# Nanobody mutants against a MAPEG family protein

The target is a MAPEG family protein from Myriangiales.

Target sequence: MAPNLAILSIPAYWLLSLAPHSYALTIASGGSISKFDNRNPRSSTYIDALRKRLSPSDFARYERAEAAHRNGFENLPLYAAAVFAGLLADGVGKGGLVTGNATGESLRKFIYSFFAVRATYNLVYIATADNKKTWIRSALYFLGVGLCIGEFVRAAKVLGD

Starting nanobody, numbered sequentially along its chain: DVQLVESGGGLVQPGGSLRLSCAASGFTSDIIFVGWFRQAPGKEREFIGAIIWFNGVPFYAVSEKGRFTISRDNSKNTLYLQMNSLRPEDTAVYYCAALELIPSLGLPGFYWGQGTLVTVSS

Predicted structure:
């Protein structure tokens, strides 16, 4: 019996959102995680020390990677709920069952589009130092949220009938 | 091959209304959204809202206050932006944009129109 890939996409998104944090840690440790001071890595004291030790460009890259990570985790509840809403909608014509390969085409397009948008968001956010290009990451962020809302609207229409 | 052509811009008084159109051609099944951006003089380009192309659901930037409505005409591949209660700060060049996922490359790409100028002044 094959596992439901829509369900598994939720922890997969969690892992995608964690990747920028792992990158931030490599910047903070100078490429060696054993040199990382893990006592209070989010304190203002730790961040101030890191700012003094890293070059301005390395510190800026660290901050962007951590921001991408936090943005990913902030969206996790919305994404997870949208996946479940889509699964419920796909199960309506089947006696309410959400099993096996019941995943419809719309839900699959949503999942693939969301991952593509969020993976690109992570790369653009980390790579973009230019203040004049912050609109790109904002657009990708709103698109990701919009995809989730679109799946809720689809589910609401199907479940309301 | 994706082409986007905006129209409907012009001069309008504060409190007035304007409807912008974006005629689209060359779309593939990989278009994710088509939407509106604007750029005021000296400012960064700003996202207004979009329609998720494969399900038709509109979505707006959080800063949008219900004055703008996005809709589409599927039979003509045309996207609309209805702008009401216009203010001088809405003066900008308005751009239509589409995002396509290119499966062979695995990368998203934006396509842009040339823009249409909206001026709001007394």
């Amino acid at each position: 019996m094959a596992p439901n890939l829509a369900i598994l996409s939720i922890p997969a998104y969690w892992l995608l959102s964690l990747a920028p944090h792992s990158y931030a840690l490599t910047i903070a440790s100078g490429g060696s995680i054993s040199k990382f001071d893990n006592r209070n890595p989010r304190s203002s004291t730790y961040i101030d020390a890191l700012r003094k030790r890293l070059s301005p460009s390395d510190f800026a890259r660290y901050e962007r990677a951590e921001a991408a990570h936090r943005n990913g985790f902030e969206n996790l509840p919305l994404y997870a709920a949208a996946v479940f809403a889509g699964l419920l909608a796909d199960g309506v014509g089947k006696g309410g069952l959400v099993t096996g390969n019941a995943t419809g085409e719309s839900l699959r397009k949503f999942i693939y589009s969301f991952f593509a948008v969020r993976a690109t968001y992570n790369l653009v956010y980390i790579a973009t130092a230019d203040n004049k290009k912050t609109w790109i990451r904002s657009a990708l962020y709103f698109l990701g949220v919009g995809l989730c809302i679109g799946e809720f609207v689809r589910a609401a229409k199907v479940l309301g009938d | 091959d994706v082409q986007l052509v905006e129209s409907g811009g012009g001069l309008v008084q504060p409190g007035g209304s304007l409807r912008l159109s974006c005629a689209a051609s060359g779309f593939t099944s990989d278009i994710i959204f088509v939407g509106w951006f604007r750029q005021a003089p000296g400012k960064e380009r700003e996202f207004i809202g979009a329609i998720i192309w494969f399900n038709g659901v509109p979505f707006y930037a959080v800063s949008e206050k219900g004055r703008f409505t996005i809709s589409r005409d599927n039979s003509k591949n045309t996207l609309y932006l209805q702008m009401n209660s216009l203010r001088p700060e809405d003066t900008a060049v308005y751009y239509c944009a589409a995002l396509e996922l290119i499966p062979s490359l695995g990368l998203p790409g934006f396509y842009w129109g040339q823009g249409t100028l909206v001026t709001v002044s007394s």

However plausible they seem, all structures and binding effects here are computed, not measured.

## Ile32Tyr/Phe33Leu

In the nanobody's CDR1 loop, Ile32 rests against target Ser113 and Phe33 against target Leu143. What happens when the first becomes tyrosine and the second leucine?

The modelled interaction gets much weaker, and the starting design remains the parent. The mutant cannot be placed reliably on the target, so its contacts offer no explanation, and neither swap can be blamed alone.

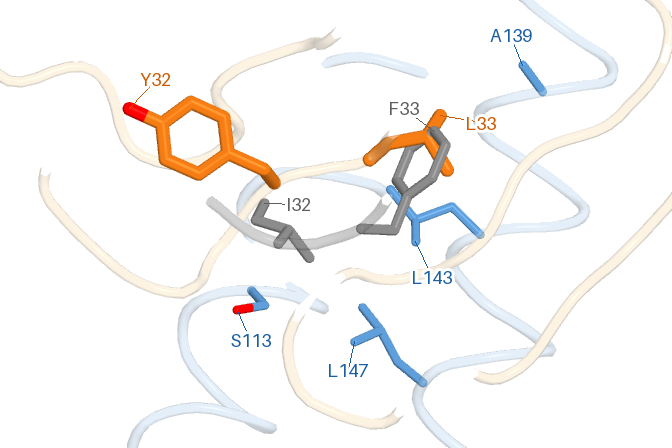
Ile32Tyr/Phe33Leu near target Ser113, Leu143 and Leu147, with old side chains in gray, new ones in orange and target residues in blue. Throughout, dashed lines are the polar contacts of just the one model drawn; some don't hold up in repeat predictions, and the text doesn't count them.

## Phe54Trp

Phe54 in CDR2 lies against target Lys109, Phe110 and Leu147. How does the larger ring system of tryptophan fare here?

The swap is computed to be favorable, and this mutant becomes the parent. Trp54 keeps those neighbors and also reaches target Ser113. Its broader face probably covers more of the surface between the two helical stretches that carry these residues.

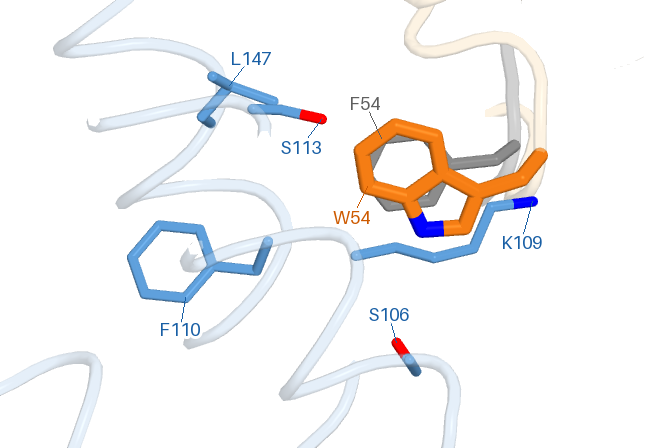
Phe54Trp among target Lys109, Phe110, Ser113 and Leu147.

## Phe59Tyr

In the parent, Phe59 of CDR2 contacts target Leu143 and Gly146. What does adding a hydroxyl to its ring do?

It is predicted to be very harmful, so Phe59 stays. The tyrosine still meets Gly146 but trades Leu143 for target Phe142, Val145 and Ile149, while nanobody Glu44 loses its hydrogen bond to the backbone of target Thr134. The hydroxyl may be hard to accommodate on this nonpolar surface, forcing the ring to shift.

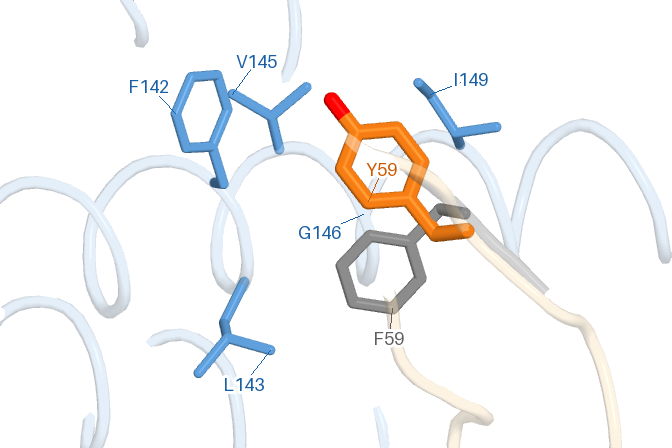
Phe59Tyr beside target Phe142, Leu143, Val145, Gly146 and Ile149.

## Phe33Ile

The ring of nanobody Phe33 sits on target Leu143 and Leu147. Can isoleucine, also hydrophobic but branched, stand in for it?

This mutant ranks lower and is set aside. Ile33 touches both leucines, but contacts elsewhere shift. Nanobody Asp30 gains a salt bridge to target Lys109, and nanobody Ile31 meets target Lys109 and Tyr112. Meanwhile, nanobody Ile32, Phe47 and Trp54 lose target Ser113, Leu143 and Phe110, respectively. A flat ring at position 33 may help seat the surrounding residues.

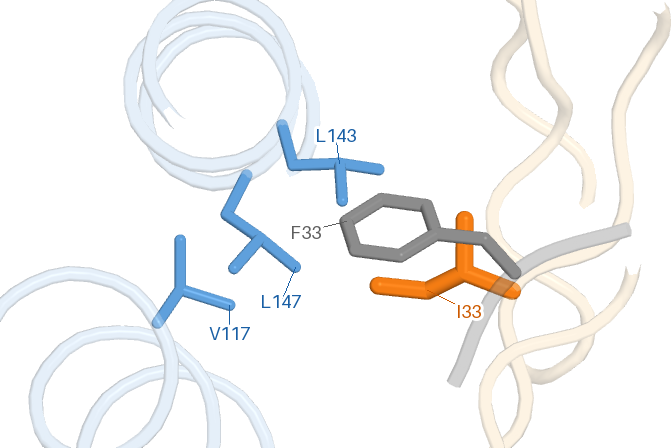
Phe33Ile with target Val117, Leu143 and Leu147.

## Leu107Phe

Leu107 in CDR3 makes no consistent contact with the target. Does a bulkier phenylalanine change anything?

The swap is predicted to be neutral, and the parent keeps leucine. Phe107 only grazes target Leu123, and nanobody Leu101 picks up target Tyr112. These additions seem too marginal to matter.

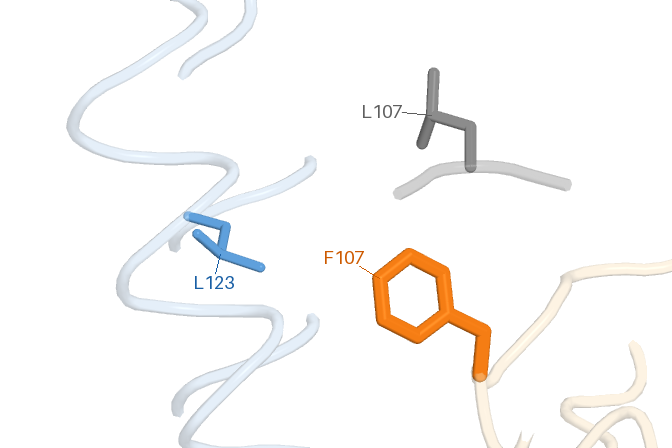
Leu107Phe near target Leu123, with the parent overlaid on the mutant's pose.

## Phe33His/Ala50Thr

Nanobody Phe33 contacts target Leu143 and Leu147, while Ala50 in CDR2 just brushes that same Leu143. What follows when both become more polar?

Together the swaps are predicted to be harmless, but they bring no gain and are not kept. His33 holds both leucines and hydrogen-bonds to the backbone of Leu143, against which Thr50 now settles. Nanobody Ile32 gains target Leu147, nanobody Phe59 moves from target Leu143 to Val145 and Ile149, and nanobody Glu44 loses its bond to the target's Thr134 backbone. Histidine may preserve the flat shape that isoleucine lacks, although Thr50 could also be offsetting a loss.

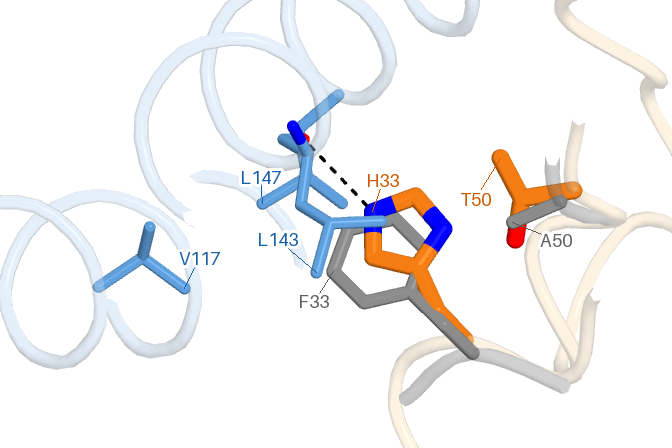
Phe33His/Ala50Thr with target Val117, Leu143 and Leu147.

## Trp54Tyr

Nanobody Trp54 spans target Lys109, Phe110, Ser113 and Leu147. How does tyrosine, another aromatic residue able to donate a hydrogen bond, compare?

The modelled interaction gets weaker, so tryptophan is retained. Tyr54 hydrogen-bonds to the backbone of target Phe110 and keeps the old neighbors except Ser113. Nanobody Glu44 again loses its bond to the target's Thr134 backbone. Ring coverage appears to be worth more here than an added hydrogen bond.

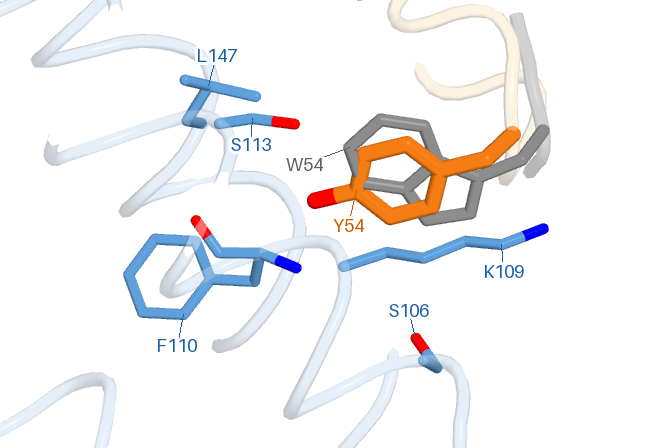
Trp54Tyr among target Lys109, Phe110, Ser113 and Leu147.

## Leu99Glu

Leu99 in CDR3 lightly touches target Val117 and Leu143. What is the effect of placing glutamate there?

The swap is computed to be strongly unfavorable and is dropped. No dependable bound arrangement emerges. A likely reason is that the charged carboxylate would have to shed water beside hydrophobic side chains that offer it no partner.

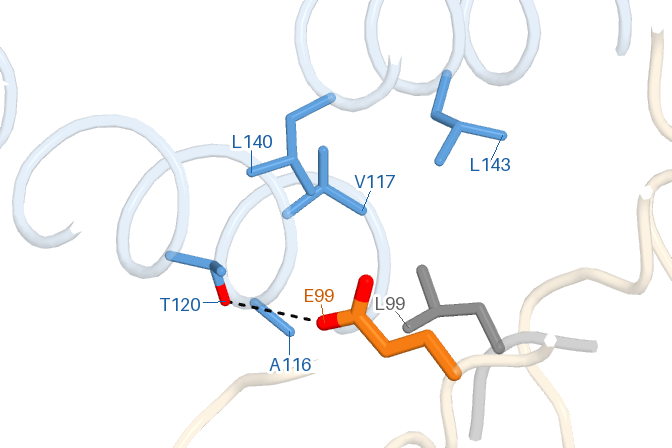
Leu99Glu near target Val117, Thr120, Leu140 and Leu143.

## Leu99Ile

Suppose nanobody Leu99, with its slight hold on target Val117 and Leu143, becomes isoleucine instead. Does moving the side chain's branch point matter?

This mutant ranks higher and becomes the parent, carrying both Trp54 and Ile99. The new side chain makes fuller contact with target Leu143. Branching nearer the backbone probably positions it better while preserving the nonpolar character that suits this patch.

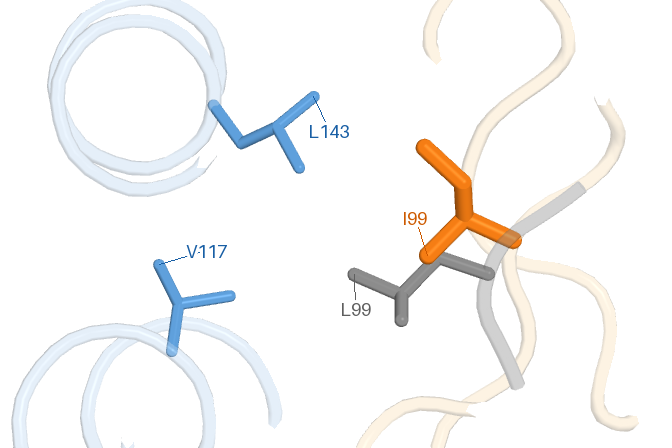
Leu99Ile beside target Val117 and Leu143.

## Phe33Ile/Phe59Thr

Nanobody Phe33 covers target Leu143 and Leu147, and nanobody Phe59 covers target Leu143 and Gly146. What if smaller, branched residues replace both?

The pair is predicted to be highly deleterious, and the parent stands. The mutant has no trustworthy placement on the target. Removing both rings plausibly strips away much of the packing around Leu143. Phe33Ile alone is unfavorable in the earlier parent, but the share due to Phe59Thr is not isolated.

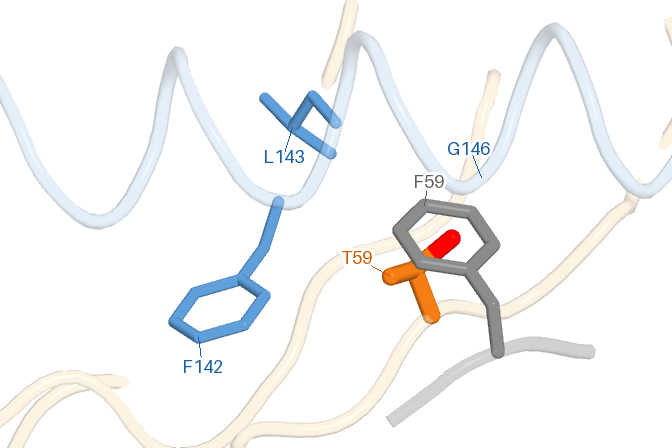
The Phe59Thr swap of this pair, with target Phe142, Leu143 and Gly146.

## Ile32Leu

Ile32 in CDR1 leans on target Ser113. How does its isomer leucine perform?

The modelled interaction is about as strong as before, and Ile32 stays. Leu32 meets the same serine, suggesting that this contact does not depend on exactly where the side chain branches.

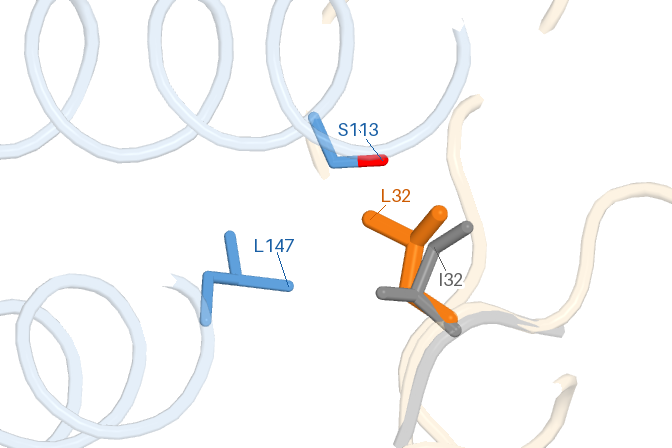
Ile32Leu near target Ser113 and Leu147.

## Leu107Asn

In the current parent, Leu107 of CDR3 skims target Thr120. What comes of making it a polar asparagine?

The mutant ranks about level with the parent and is not carried forward. Asn107 has no lasting target contact, while nanobody Phe33 and Leu101 both gain target Val117. Position 107 seems to contribute little in this parent.

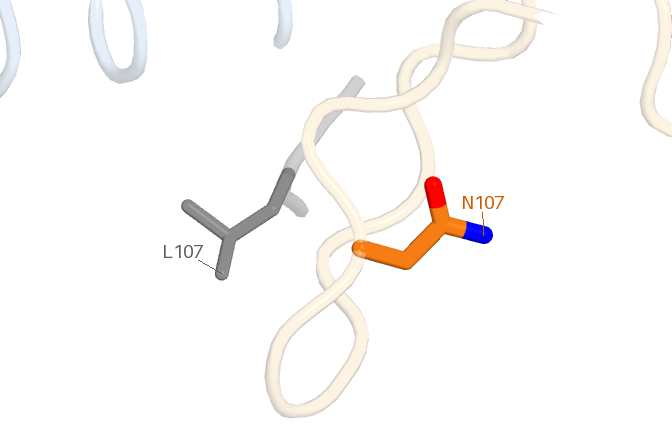
Leu107Asn with the parent overlaid on the mutant's pose and no target residue close enough to draw.

## Val57Tyr/Phe59Trp

In CDR2, Val57 contacts target Gly150 and Val153, and Phe59 contacts target Leu143 and Gly146. How does enlarging both side chains turn out?

The mutant ranks far lower and is discarded, with no reliable binding geometry to inspect. The target's glycines let side chains approach its helix closely, and extra bulk may spoil that fit. Either swap, or both, could be responsible.

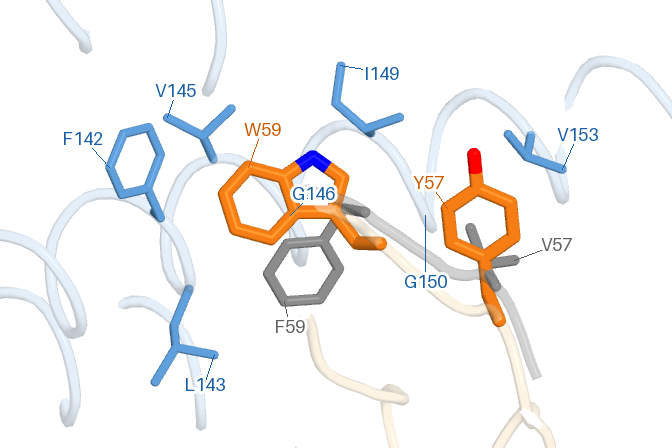
Val57Tyr/Phe59Trp along target Leu143, Gly146, Gly150 and Val153.

## Phe59Leu

Leucine would keep nanobody position 59 hydrophobic without a ring. Can it take over from phenylalanine against target Leu143 and Gly146?

The modelled interaction becomes far weaker, so the parent is unchanged. How this mutant would sit on the target is uncertain. Taken with the tyrosine result, this suggests that the site needs a side chain that is both flat and nonpolar, perhaps to lie over the helix backbone exposed at Gly146.

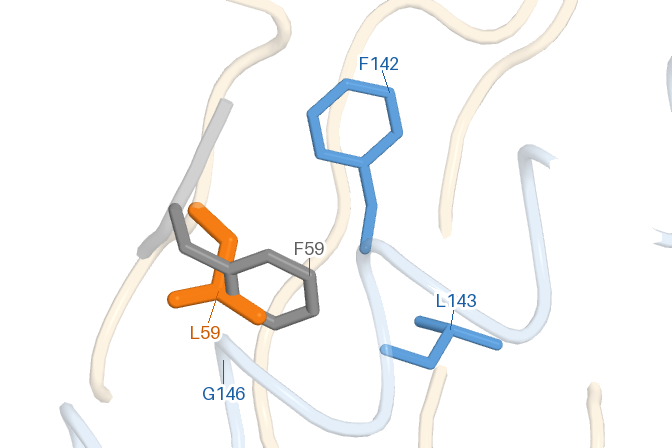
Phe59Leu with target Phe142, Leu143 and Gly146.

## Ile102Val

Ile102 in CDR3 has no regular partner on the target. What does trimming it to valine do?

This swap is predicted to be neutral and is not adopted. Val102 also lacks a stable contact, so the missing methyl group probably takes nothing from the interface.

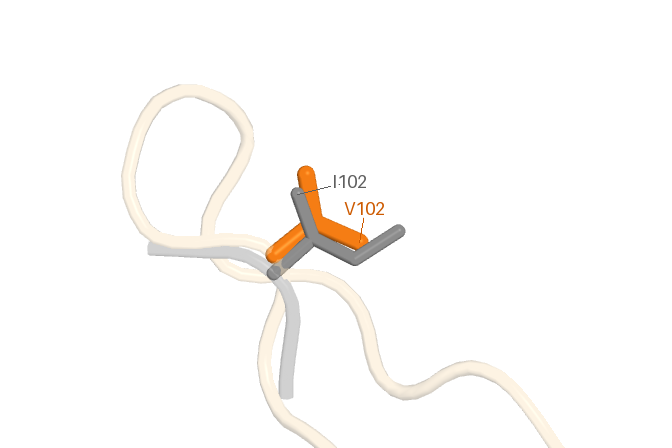
Ile102Val, with no target residue near enough to be shown.

## Asn55Arg

Asn55 in CDR2 makes only glancing contact with target Gly150. How does a long, positively charged arginine fare?

It is computed to be unfavorable, and Asn55 remains. Arg55 hydrogen-bonds to target Ser106, forms a salt bridge with target Glu151 and lies against target Gly150 and Arg154. However, this brings two positive charges close together, and nanobody Val57 loses its contact with Gly150. Repulsion from Arg154 and disturbed packing may outweigh the new bonds.

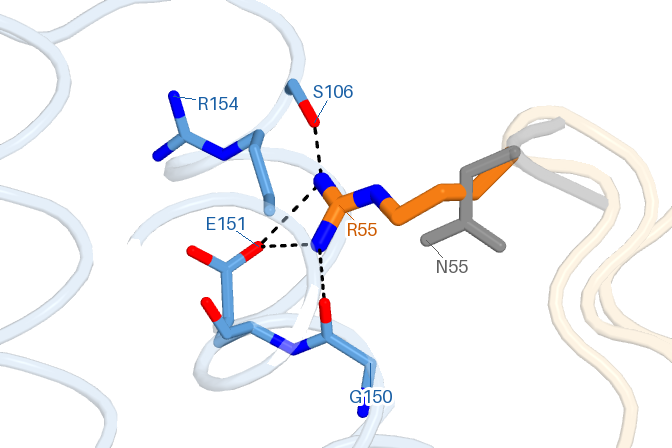
Asn55Arg among target Ser106, Gly150, Glu151 and Arg154.

## Pro103Val/Pro108Val

In CDR3, Pro103 has no persistent target contact, while Pro108 rests on target Thr120. What happens when valine replaces both?

The modelled interaction gets stronger, and both swaps are kept. Val108 lies against target Ala116, Val117 and Thr120, and its backbone hydrogen-bonds to Thr120. Neighboring Leu107 now engages target Ala119, Thr120 and Leu123, while Val103 still finds no steady partner. Replacing proline frees a backbone NH and relaxes the loop's constraints, which may let it settle against the helix. The contacts point to position 108, but neither swap is tested alone.

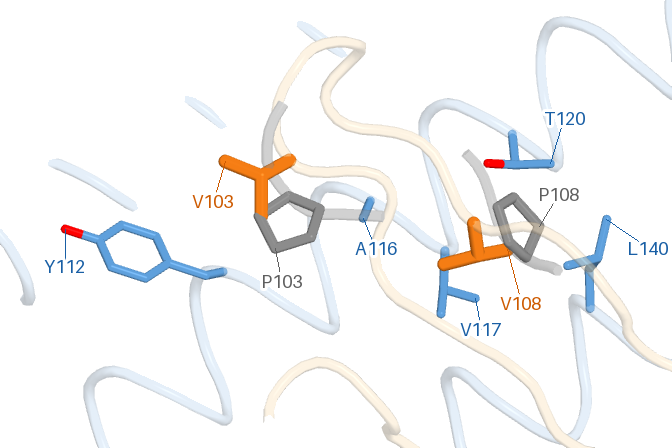
Pro103Val/Pro108Val with target Ala116, Val117 and Thr120.

## Phe54Trp/Leu99Ile/Pro103Val/Pro108Val

This combination is the best design overall and ranks far higher than the start, with a confidently predicted interface.

Final sequence: DVQLVESGGGLVQPGGSLRLSCAASGFTSDIIFVGWFRQAPGKEREFIGAIIWWNGVPFYAVSEKGRFTISRDNSKNTLYLQMNSLRPEDTAVYYCAAIELIVSLGLVGFYWGQGTLVTVSS

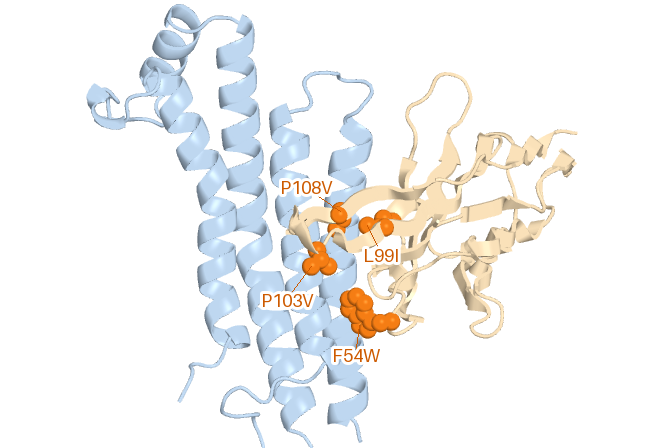
The final complex, with the target in pale blue, the nanobody in pale orange and side chains that differ from the start as orange spheres.

## What this target wants from a binder

The predictions favor a mostly hydrophobic surface fitted closely to the target's helices. At its center, nanobody Phe33, Phe47, Phe59, Ile99 and Phe110 gather around target Leu143, while nanobody Phe33, Ile52 and Trp54 cover target Leu147. Framework residues Phe37, Glu44, Arg45 and Trp112 surround target Trp135, though no swap tests them.

Among the residues tried, the preferred choices are a broad tryptophan at nanobody position 54, phenylalanine at 59 and isoleucine at 99. Position 33 appears to suit a flat ring, with histidine tolerated alongside Thr50. Valines at 103 and 108 are favored as a pair, with CDR3 lying against the helix around target Thr120. The swaps Ile32Leu and Ile102Val make little difference, as do those at 107 while the prolines are present.

The predictions argue against a negative charge at 99, arginine at 55 near target Arg154, an aliphatic residue at 33 and every tested mutant that replaces Phe59. On this surface, an added hydrogen bond or salt bridge does not ensure stronger predicted binding, particularly when existing packing is lost.